Mutating a nanobody against a BolA-like protein

The target is a BolA-like protein from Metakinetoplastina: MFRMTRLRMAITAADIEAKLRNSEKLKPVHGVKVVDVSGGCGSFFNITVTSAAFRDRSLVQQHRLVNEVLKGEIPLIHGFSLTTKVE

The starting nanobody, numbered sequentially along its chain, is: QVQLQESGGGLVQAGGSLRLSCAASGSLKGLVANDWDRQAPGKQRELVATITSGGSTDYADSVKGRFTISRDNAKNTVYLQMNSLKPEDTAVYYCNAMLQIGPNTMALYWGQGTQVTVSS

This is the structural model for those sequences.
């Protein structure tokens, strides 16, 4: 979905990707992939994040870290799948 | 897909109690944890309570001793019992479910939230 219009439109994969790549909490970020799997409606995303910030954290801790980064976006979507990688 | 629906919010006087419910539909295969979060006006969303699939619980310091999270696996429902409520507990409360669906992959689902307002 193209976001030239008002903010009340659906959140996009690009919005989520930018938030993840620019996050101070996830630095250094080595890669981000975000795909809208809801047909462009912005309700479900498949996310892959590669970040050294995940080192020595459990899978749950890694996912909660990403959830904290996306706390502003979470109310606007129904869910996501998240794959975390250190390298 | 999992859908979550919170209920039980409302207006309550300080010192009162509320019990929030979070009903899940769909498959919870791979469930790792359920959380209750809250967001007050002008504040960041914060973790309030968590319960693991094995039943271990943890709480934010601000609610320890007053709030209790529990889960009824037969009903696929998570509860937050909130006692000794204070005006600063006023917030929208959200539940979530975190499911492991692959070795490094989890799915996270949220409800739409339920408003809790505590008057002095």
């Amino acid at each position: 979905m193209f976001r030239m219009t008002r903010l009340r439109m659906a959140i996009t994969a690009a919005d989520i990707e930018a938030k993840l790549r620019n996050s101070e909490k996830l630095k250094p970020v080595h890669g981000v992939k975000v795909v809208d799997v809801s047909g462009g409606c912005g309700s479900f995303f498949n996310i892959t994040v590669t970040s050294a910030a995940f080192r020595d954290r459990s899978l749950v801790q890694q996912h909660r870290l990403v959830n904290e980064v996306l706390k502003g976006e979470i109310p606007l979507i129904h869910g996501f799948s998240l794959t975390t990688k250190v390298e | 897909q999992v859908q979550l629906q919170e209920s039980g919010g409302g207006l309550v006087q300080a010192g009162g109690s509320l019990r929030l419910s979070c009903a899940a539909s769909g498959s919870l295969k791979g469930l790792v944890a359920n959380d209750w979060d809250r967001q007050a006006p002008g504040k960041q969303r914060e973790l309030v309570a968590t319960i693991t699939s094995g039943g271990s619980t943890d709480y934010a310091d601000s609610v320890k001793g007053r709030f209790t999270i529990s889960r009824d696996n037969a009903k696929n429902t998570v509860y937050l019992q909130m006692n000794s409520l204070k005006p600063e507990d006023t917030a929208v409360y959200y539940c979530n479910a975190m499911l492991q669906i692959g070795p490094n992959t989890m799915a996270l689902y949220w409800g739409q939230g339920t408003q809790v307002t505590v008057s002095s």

Nothing here was measured: all structures and all effects on binding are computed predictions.

Variant 1. Ala107 to Pro, in CDR3, ranks lower than the starting design, which remains the incumbent. Alanine only grazes the target's Phe80 and Ser81, and with proline the complex cannot be modelled reliably. The flanking binder residues, 106 and 108, form backbone hydrogen bonds with a target strand, and proline's rigid ring probably disturbs that pairing.

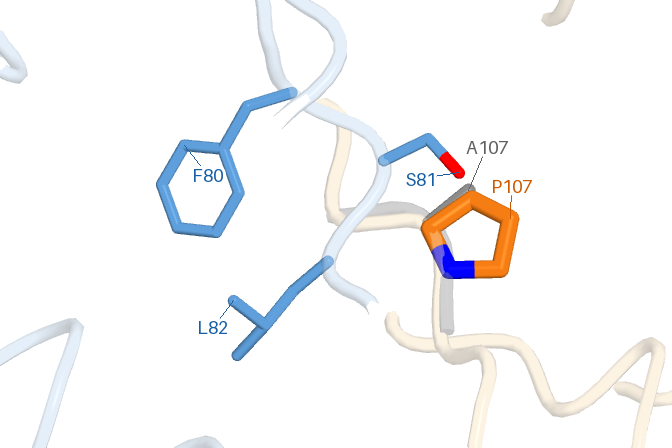
Ala107 to Pro near the target's Phe80, Ser81 and Leu82, with the old side chain gray, the new one orange and target residues blue. Here and below, any dashes link polar atoms that lie close in one sampled model; the text goes by what most predictions agree on, which may be fewer bonds.

Variant 2. Leu108 to Gln, in CDR3, is predicted to boost binding and becomes the incumbent. Like leucine, glutamine rests against the target's Phe80 and pairs with its backbone, but it adds a hydrogen bond to Asn67 on a target helix. That polar tip likely explains the gain, along with new packing by the binder's Met98 and Trp110.

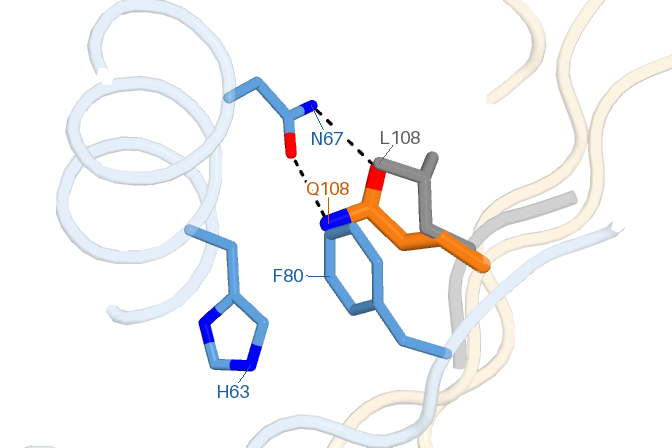
Leu108 to Gln with the target's His63, Asn67 and Phe80.

Variant 3. Met106 to Leu, in CDR3, leaves predicted affinity about the same and is not kept. Both hydrophobic side chains lie against the target's Leu59, Val60 and His63, and the backbone bonds to His63 and Leu82 persist. Leucine appears simply to do methionine's job.

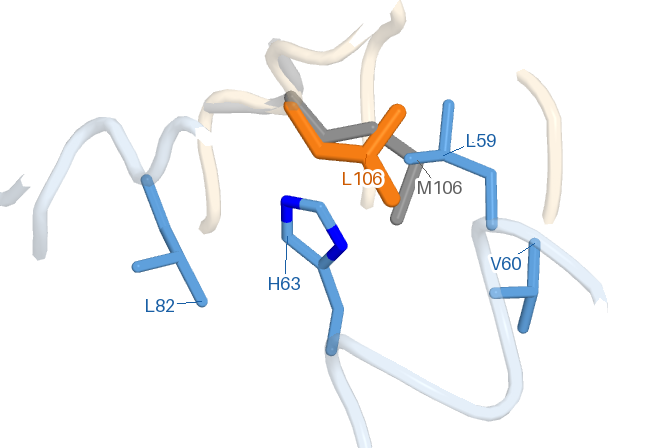
Met106 to Leu with the target's Leu59, Val60, His63 and Leu82.

Variant 4. Met106 to Thr ranks higher and is the new incumbent. Threonine keeps the contacts with the target's Leu59, His63 and Leu82, and now bonds to His63 through its side chain. It gives up the target's Val60, which the binder's Val32 and Met98 cover instead. A small polar residue may let the surrounding loops settle closer.

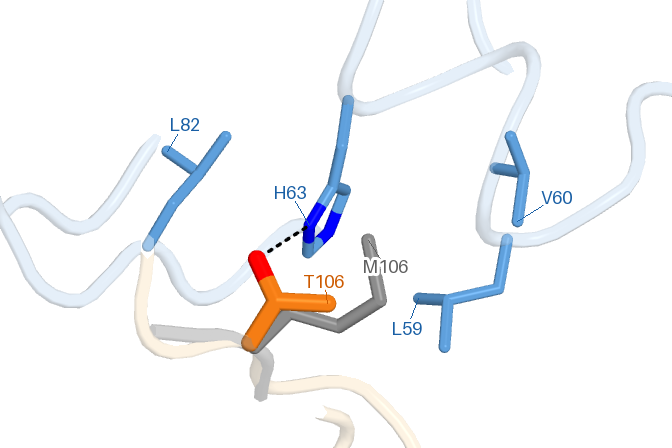
Met106 to Thr with the target's Leu59, Val60, His63 and Leu82.

Variant 5. With Gln108 to Thr, predicted affinity is far lower, so glutamine stays. The backbone still pairs with the target's Phe80, but both the packing against that residue and the hydrogen bond to Asn67 disappear. Threonine is polar too, yet seems too short to reach.

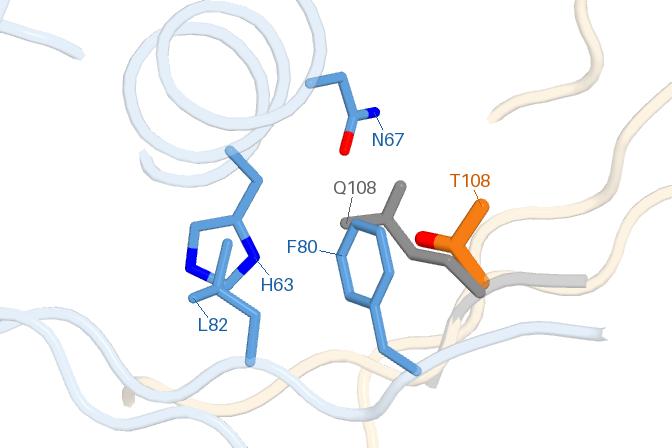
Gln108 to Thr with the target's His63, Asn67, Phe80 and Leu82.

Variant 6. Val32 to Ile, in CDR1, ranks level with the incumbent and is set aside. Either residue touches the target's Val60, and the extra carbon finds no new partner. The binder's Met98 loses its own contact with Val60, again without a net effect.

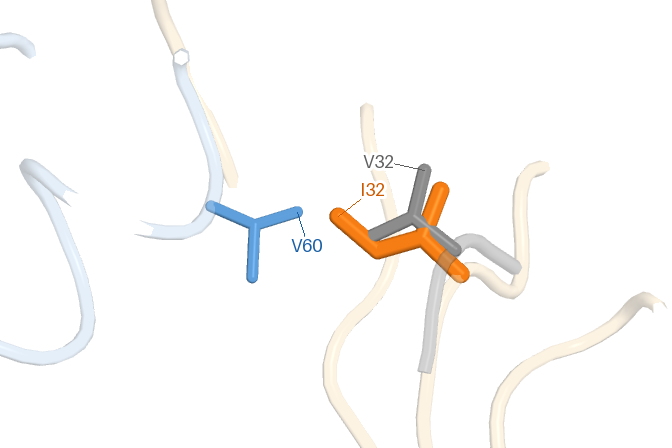
Val32 to Ile beside the target's Val60.

Variant 7. Val32 to Ile together with Met98 to Trp, in CDR3, is expected neither to help nor to hurt, and the incumbent stands. Isoleucine now only brushes the target's Val60. Methionine lay against the target's Val60 and His63, whereas tryptophan spreads over His63, Arg64 and Asn67. The binder's Trp110 loses Asn67, so the larger ring may be redistributing contact more than adding it.

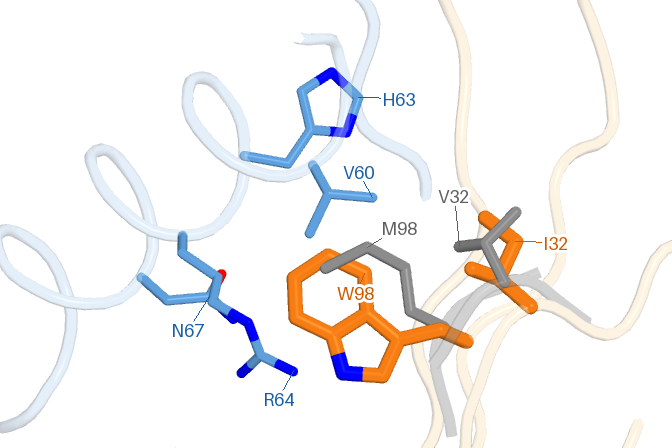
Met98 to Trp and Val32 to Ile with the target's Val60, His63, Arg64 and Asn67.

Variant 8. Ala107 to Thr makes no clear difference to the ranking, and alanine is retained. Threonine goes beyond alanine's glancing contact, meeting the target's Phe44 and hydrogen bonding to Ser81. The contacts do not explain why this brings no benefit.

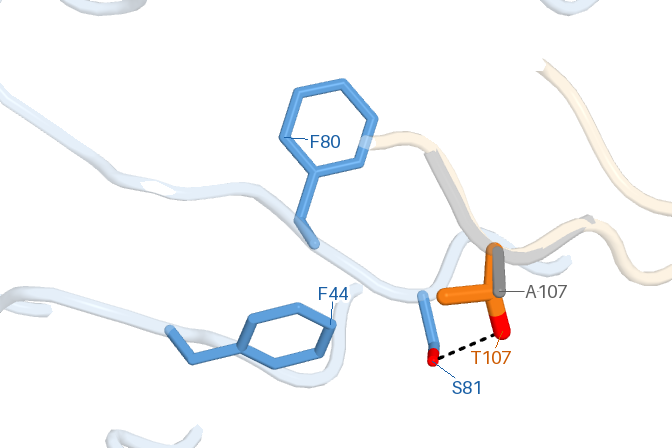
Ala107 to Thr with the target's Phe44, Phe80 and Ser81.

Variant 9. Thr106 to His is predicted to bind far worse and is discarded. Histidine keeps threonine's target partners, including the hydrogen bond to His63, and also reaches Val60. However, the binder's Val32 loses Val60, its Gln100 loses Leu59, and its Val2 loses a backbone bond to the target's His78. The rigid ring may displace neighbours in a way that flexible methionine and leucine do not.

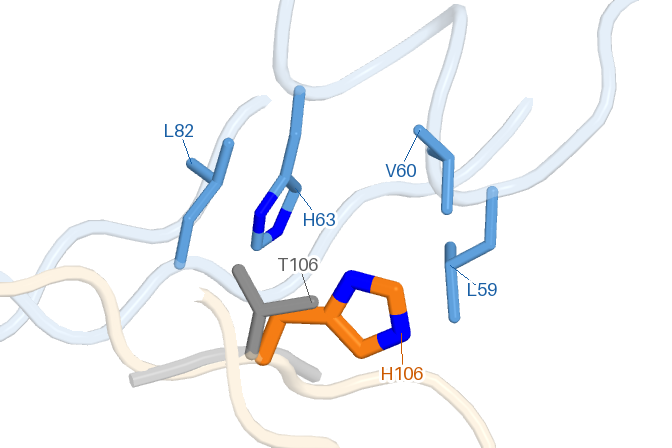
Thr106 to His with the target's Leu59, Val60, His63 and Leu82.

Variant 10. Gln108 to Tyr ranks far lower, leaving the incumbent in place. Tyrosine holds on to the target's Phe80 but hydrogen bonds to His63 instead of Asn67. The salt bridge from the binder's Asp35 to the target's Arg64 also breaks, as does the binder's Val32 contact with Val60. The ring's bulk probably shifts the nanobody against the helix.

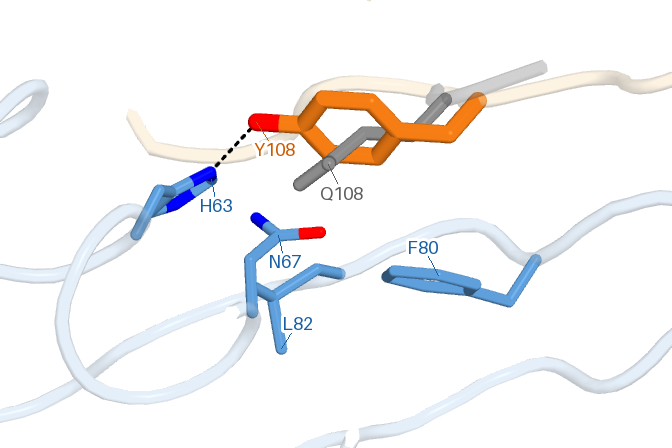
Gln108 to Tyr with the target's His63, Asn67, Phe80 and Leu82.

Variant 11. Ala107 to Trp is expected to hurt binding and is dropped. Tryptophan presses on the target's Ser81 more than alanine does, but the binder's Arg45, Tyr109 and Trp110 lose contacts with the target's Pro75, His78 and Gly79, respectively. So large a group may lever this edge of the interface open.

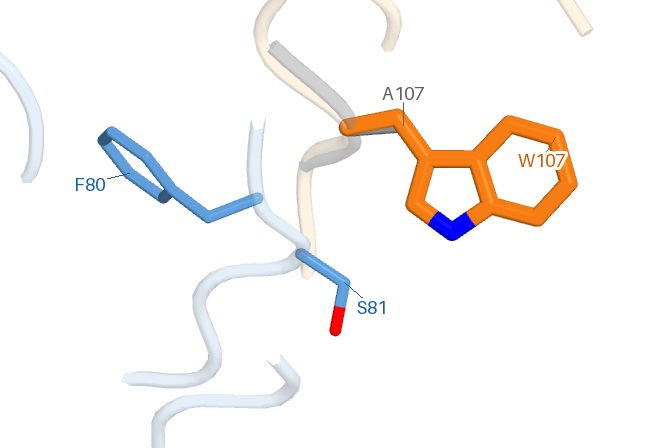
Ala107 to Trp with the target's Phe80 and Ser81.

Variant 12. For Ala107 to Gln, predicted affinity is essentially unchanged, and the mutation is not adopted. Glutamine, like alanine, only skims the target's Phe80 and Ser81. This position seems to accept modest or flexible side chains without rewarding them.

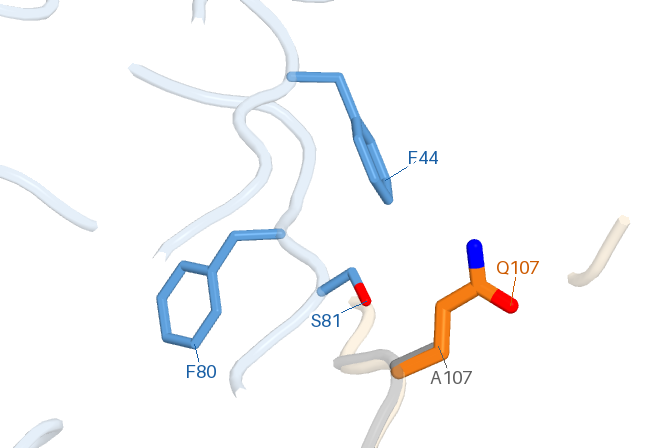
Ala107 to Gln with the target's Phe44, Phe80 and Ser81.

Variant 13. Met98 to Asn is predicted to diminish binding sharply, so methionine remains. Where methionine covered the target's Val60 and His63, asparagine makes no lasting contact. The binder's Val32 also leaves Val60, and its Asp35 loses the salt bridge to Arg64. Since tryptophan was tolerated, the site apparently needs a sizeable, largely nonpolar side chain.

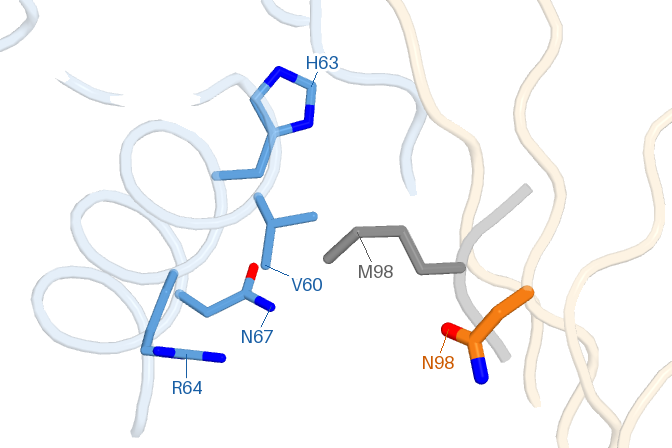
Met98 to Asn with the target's Val60, His63, Arg64 and Asn67.

Variant 14. Thr50 to Trp, in CDR2, ranks about the same and is not carried forward. Threonine hydrogen bonds to the target's Arg64, while tryptophan lies against it. Aromatic rings often pair well with arginine, so one interaction plausibly substitutes for the other.

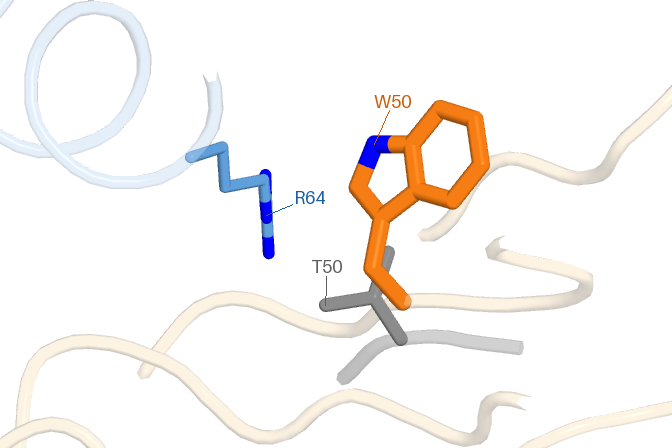
Thr50 to Trp beside the target's Arg64.

Variant 15. Ala33 to Asp, in CDR1, has little effect on predicted binding, and the incumbent holds. Alanine hardly meets the target's Arg64, whereas aspartate forms a salt bridge with it. But the binder's Thr50 loses its bond to that arginine, and its Val32 and Met98 come off the target's Val60. These losses may cancel the gain.

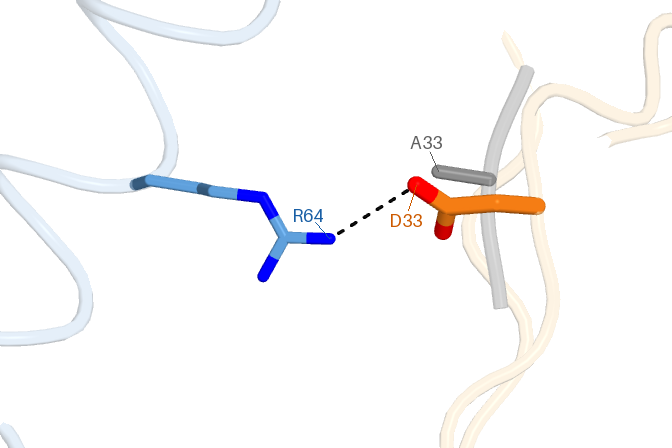
Ala33 to Asp beside the target's Arg64.

Variant 16. Ala33 to Gly with Asp35 to Glu, both in CDR1, ranks lower and is rejected. Glycine loses alanine's faint contact with the target's Arg64, while glutamate preserves the salt bridge. The binder's Thr50 no longer bonds to Arg64, and its Val32 leaves the target's Val60. A looser backbone or a longer acid could be responsible, and this variant cannot separate them.

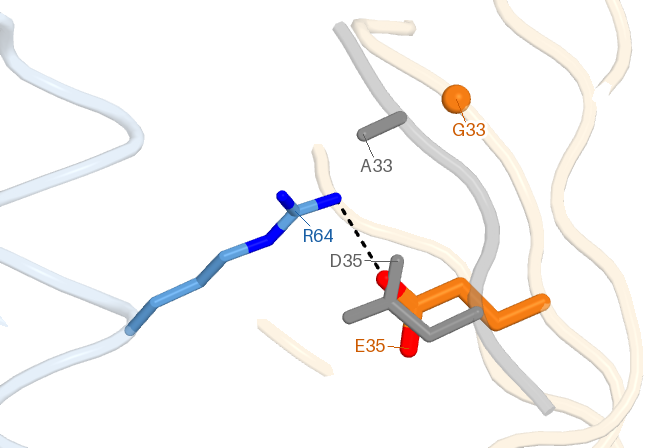
Asp35 to Glu and Ala33 to Gly beside the target's Arg64.

Variant 17. Asn104 to Thr with Tyr109 to Met, both in CDR3, is predicted to bind better and becomes the incumbent. Residue 104 keeps its backbone pairing with the target's Thr84 but loses a backbone bond to His63. Tyrosine lay against the target's Phe44 and His78, which methionine only grazes. Meanwhile the binder's Gln108 trades packing against Phe80 for a hydrogen bond to His63, its Met98 reaches Arg64, and its Ala107 settles against Ser81. The gain may come from this repositioning, and neither mutation can be credited alone.

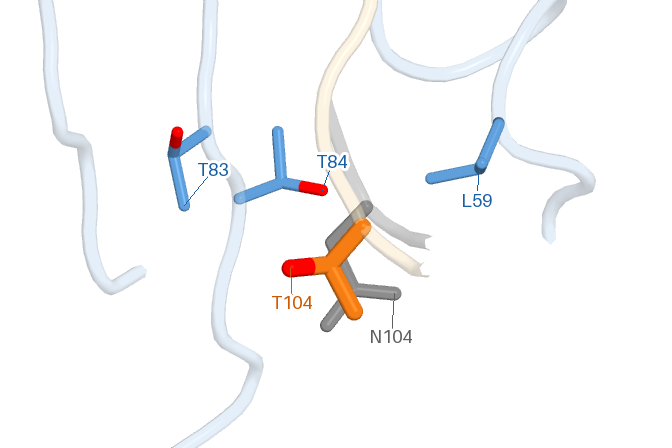
Asn104 to Thr with the target's Leu59, Thr83 and Thr84.

Variant 17 is the best design overall, carrying Asn104 to Thr, Met106 to Thr, Leu108 to Gln and Tyr109 to Met. It ranks far higher than the start, and its interface is modelled with confidence.

The final sequence is: QVQLQESGGGLVQAGGSLRLSCAASGSLKGLVANDWDRQAPGKQRELVATITSGGSTDYADSVKGRFTISRDNAKNTVYLQMNSLKPEDTAVYYCNAMLQIGPTTTAQMWGQGTQVTVSS

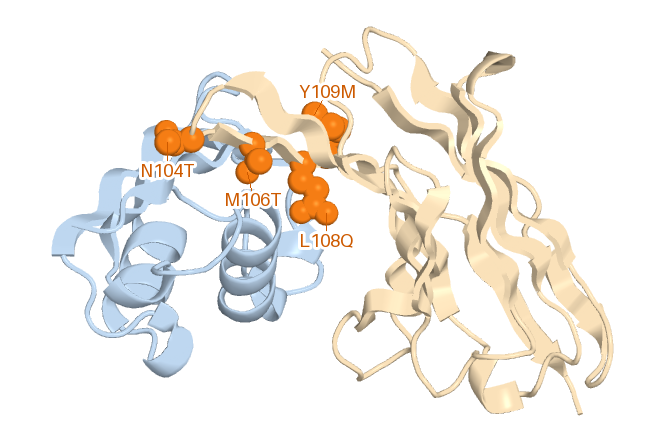
The final complex, with the target pale blue, the binder pale orange and the side chains that differ from the start as orange spheres.

For this target, the predictions favor a CDR3 that runs alongside a target strand, with binder residues 104, 106, 108 and 110 pairing backbone to backbone with Thr84, Leu82, Phe80 and His78. From there, side chains reach the neighbouring helix. Small, polar threonine does best at 106, bonding to the target's His63, and glutamine does best at 108, where it is long and slim enough to bond to Asn67 and His63. Thr104 and Met109 are favored as a pair.

Around this core, the models favor a sizeable nonpolar residue at binder position 98, a small hydrophobic one at 32 against the target's Val60, and Asp35 bridging to the target's Arg64 with support from position 50. The framework's Trp110 covers the target's Ile74, Gly79 and Phe80, though it was never varied.

The predictions argue against proline or tryptophan at 107, histidine at 106, threonine or tyrosine at 108, asparagine at 98, and Gly33 combined with Glu35. They also suggest that a new contact is worth little if it costs the binder those it already has.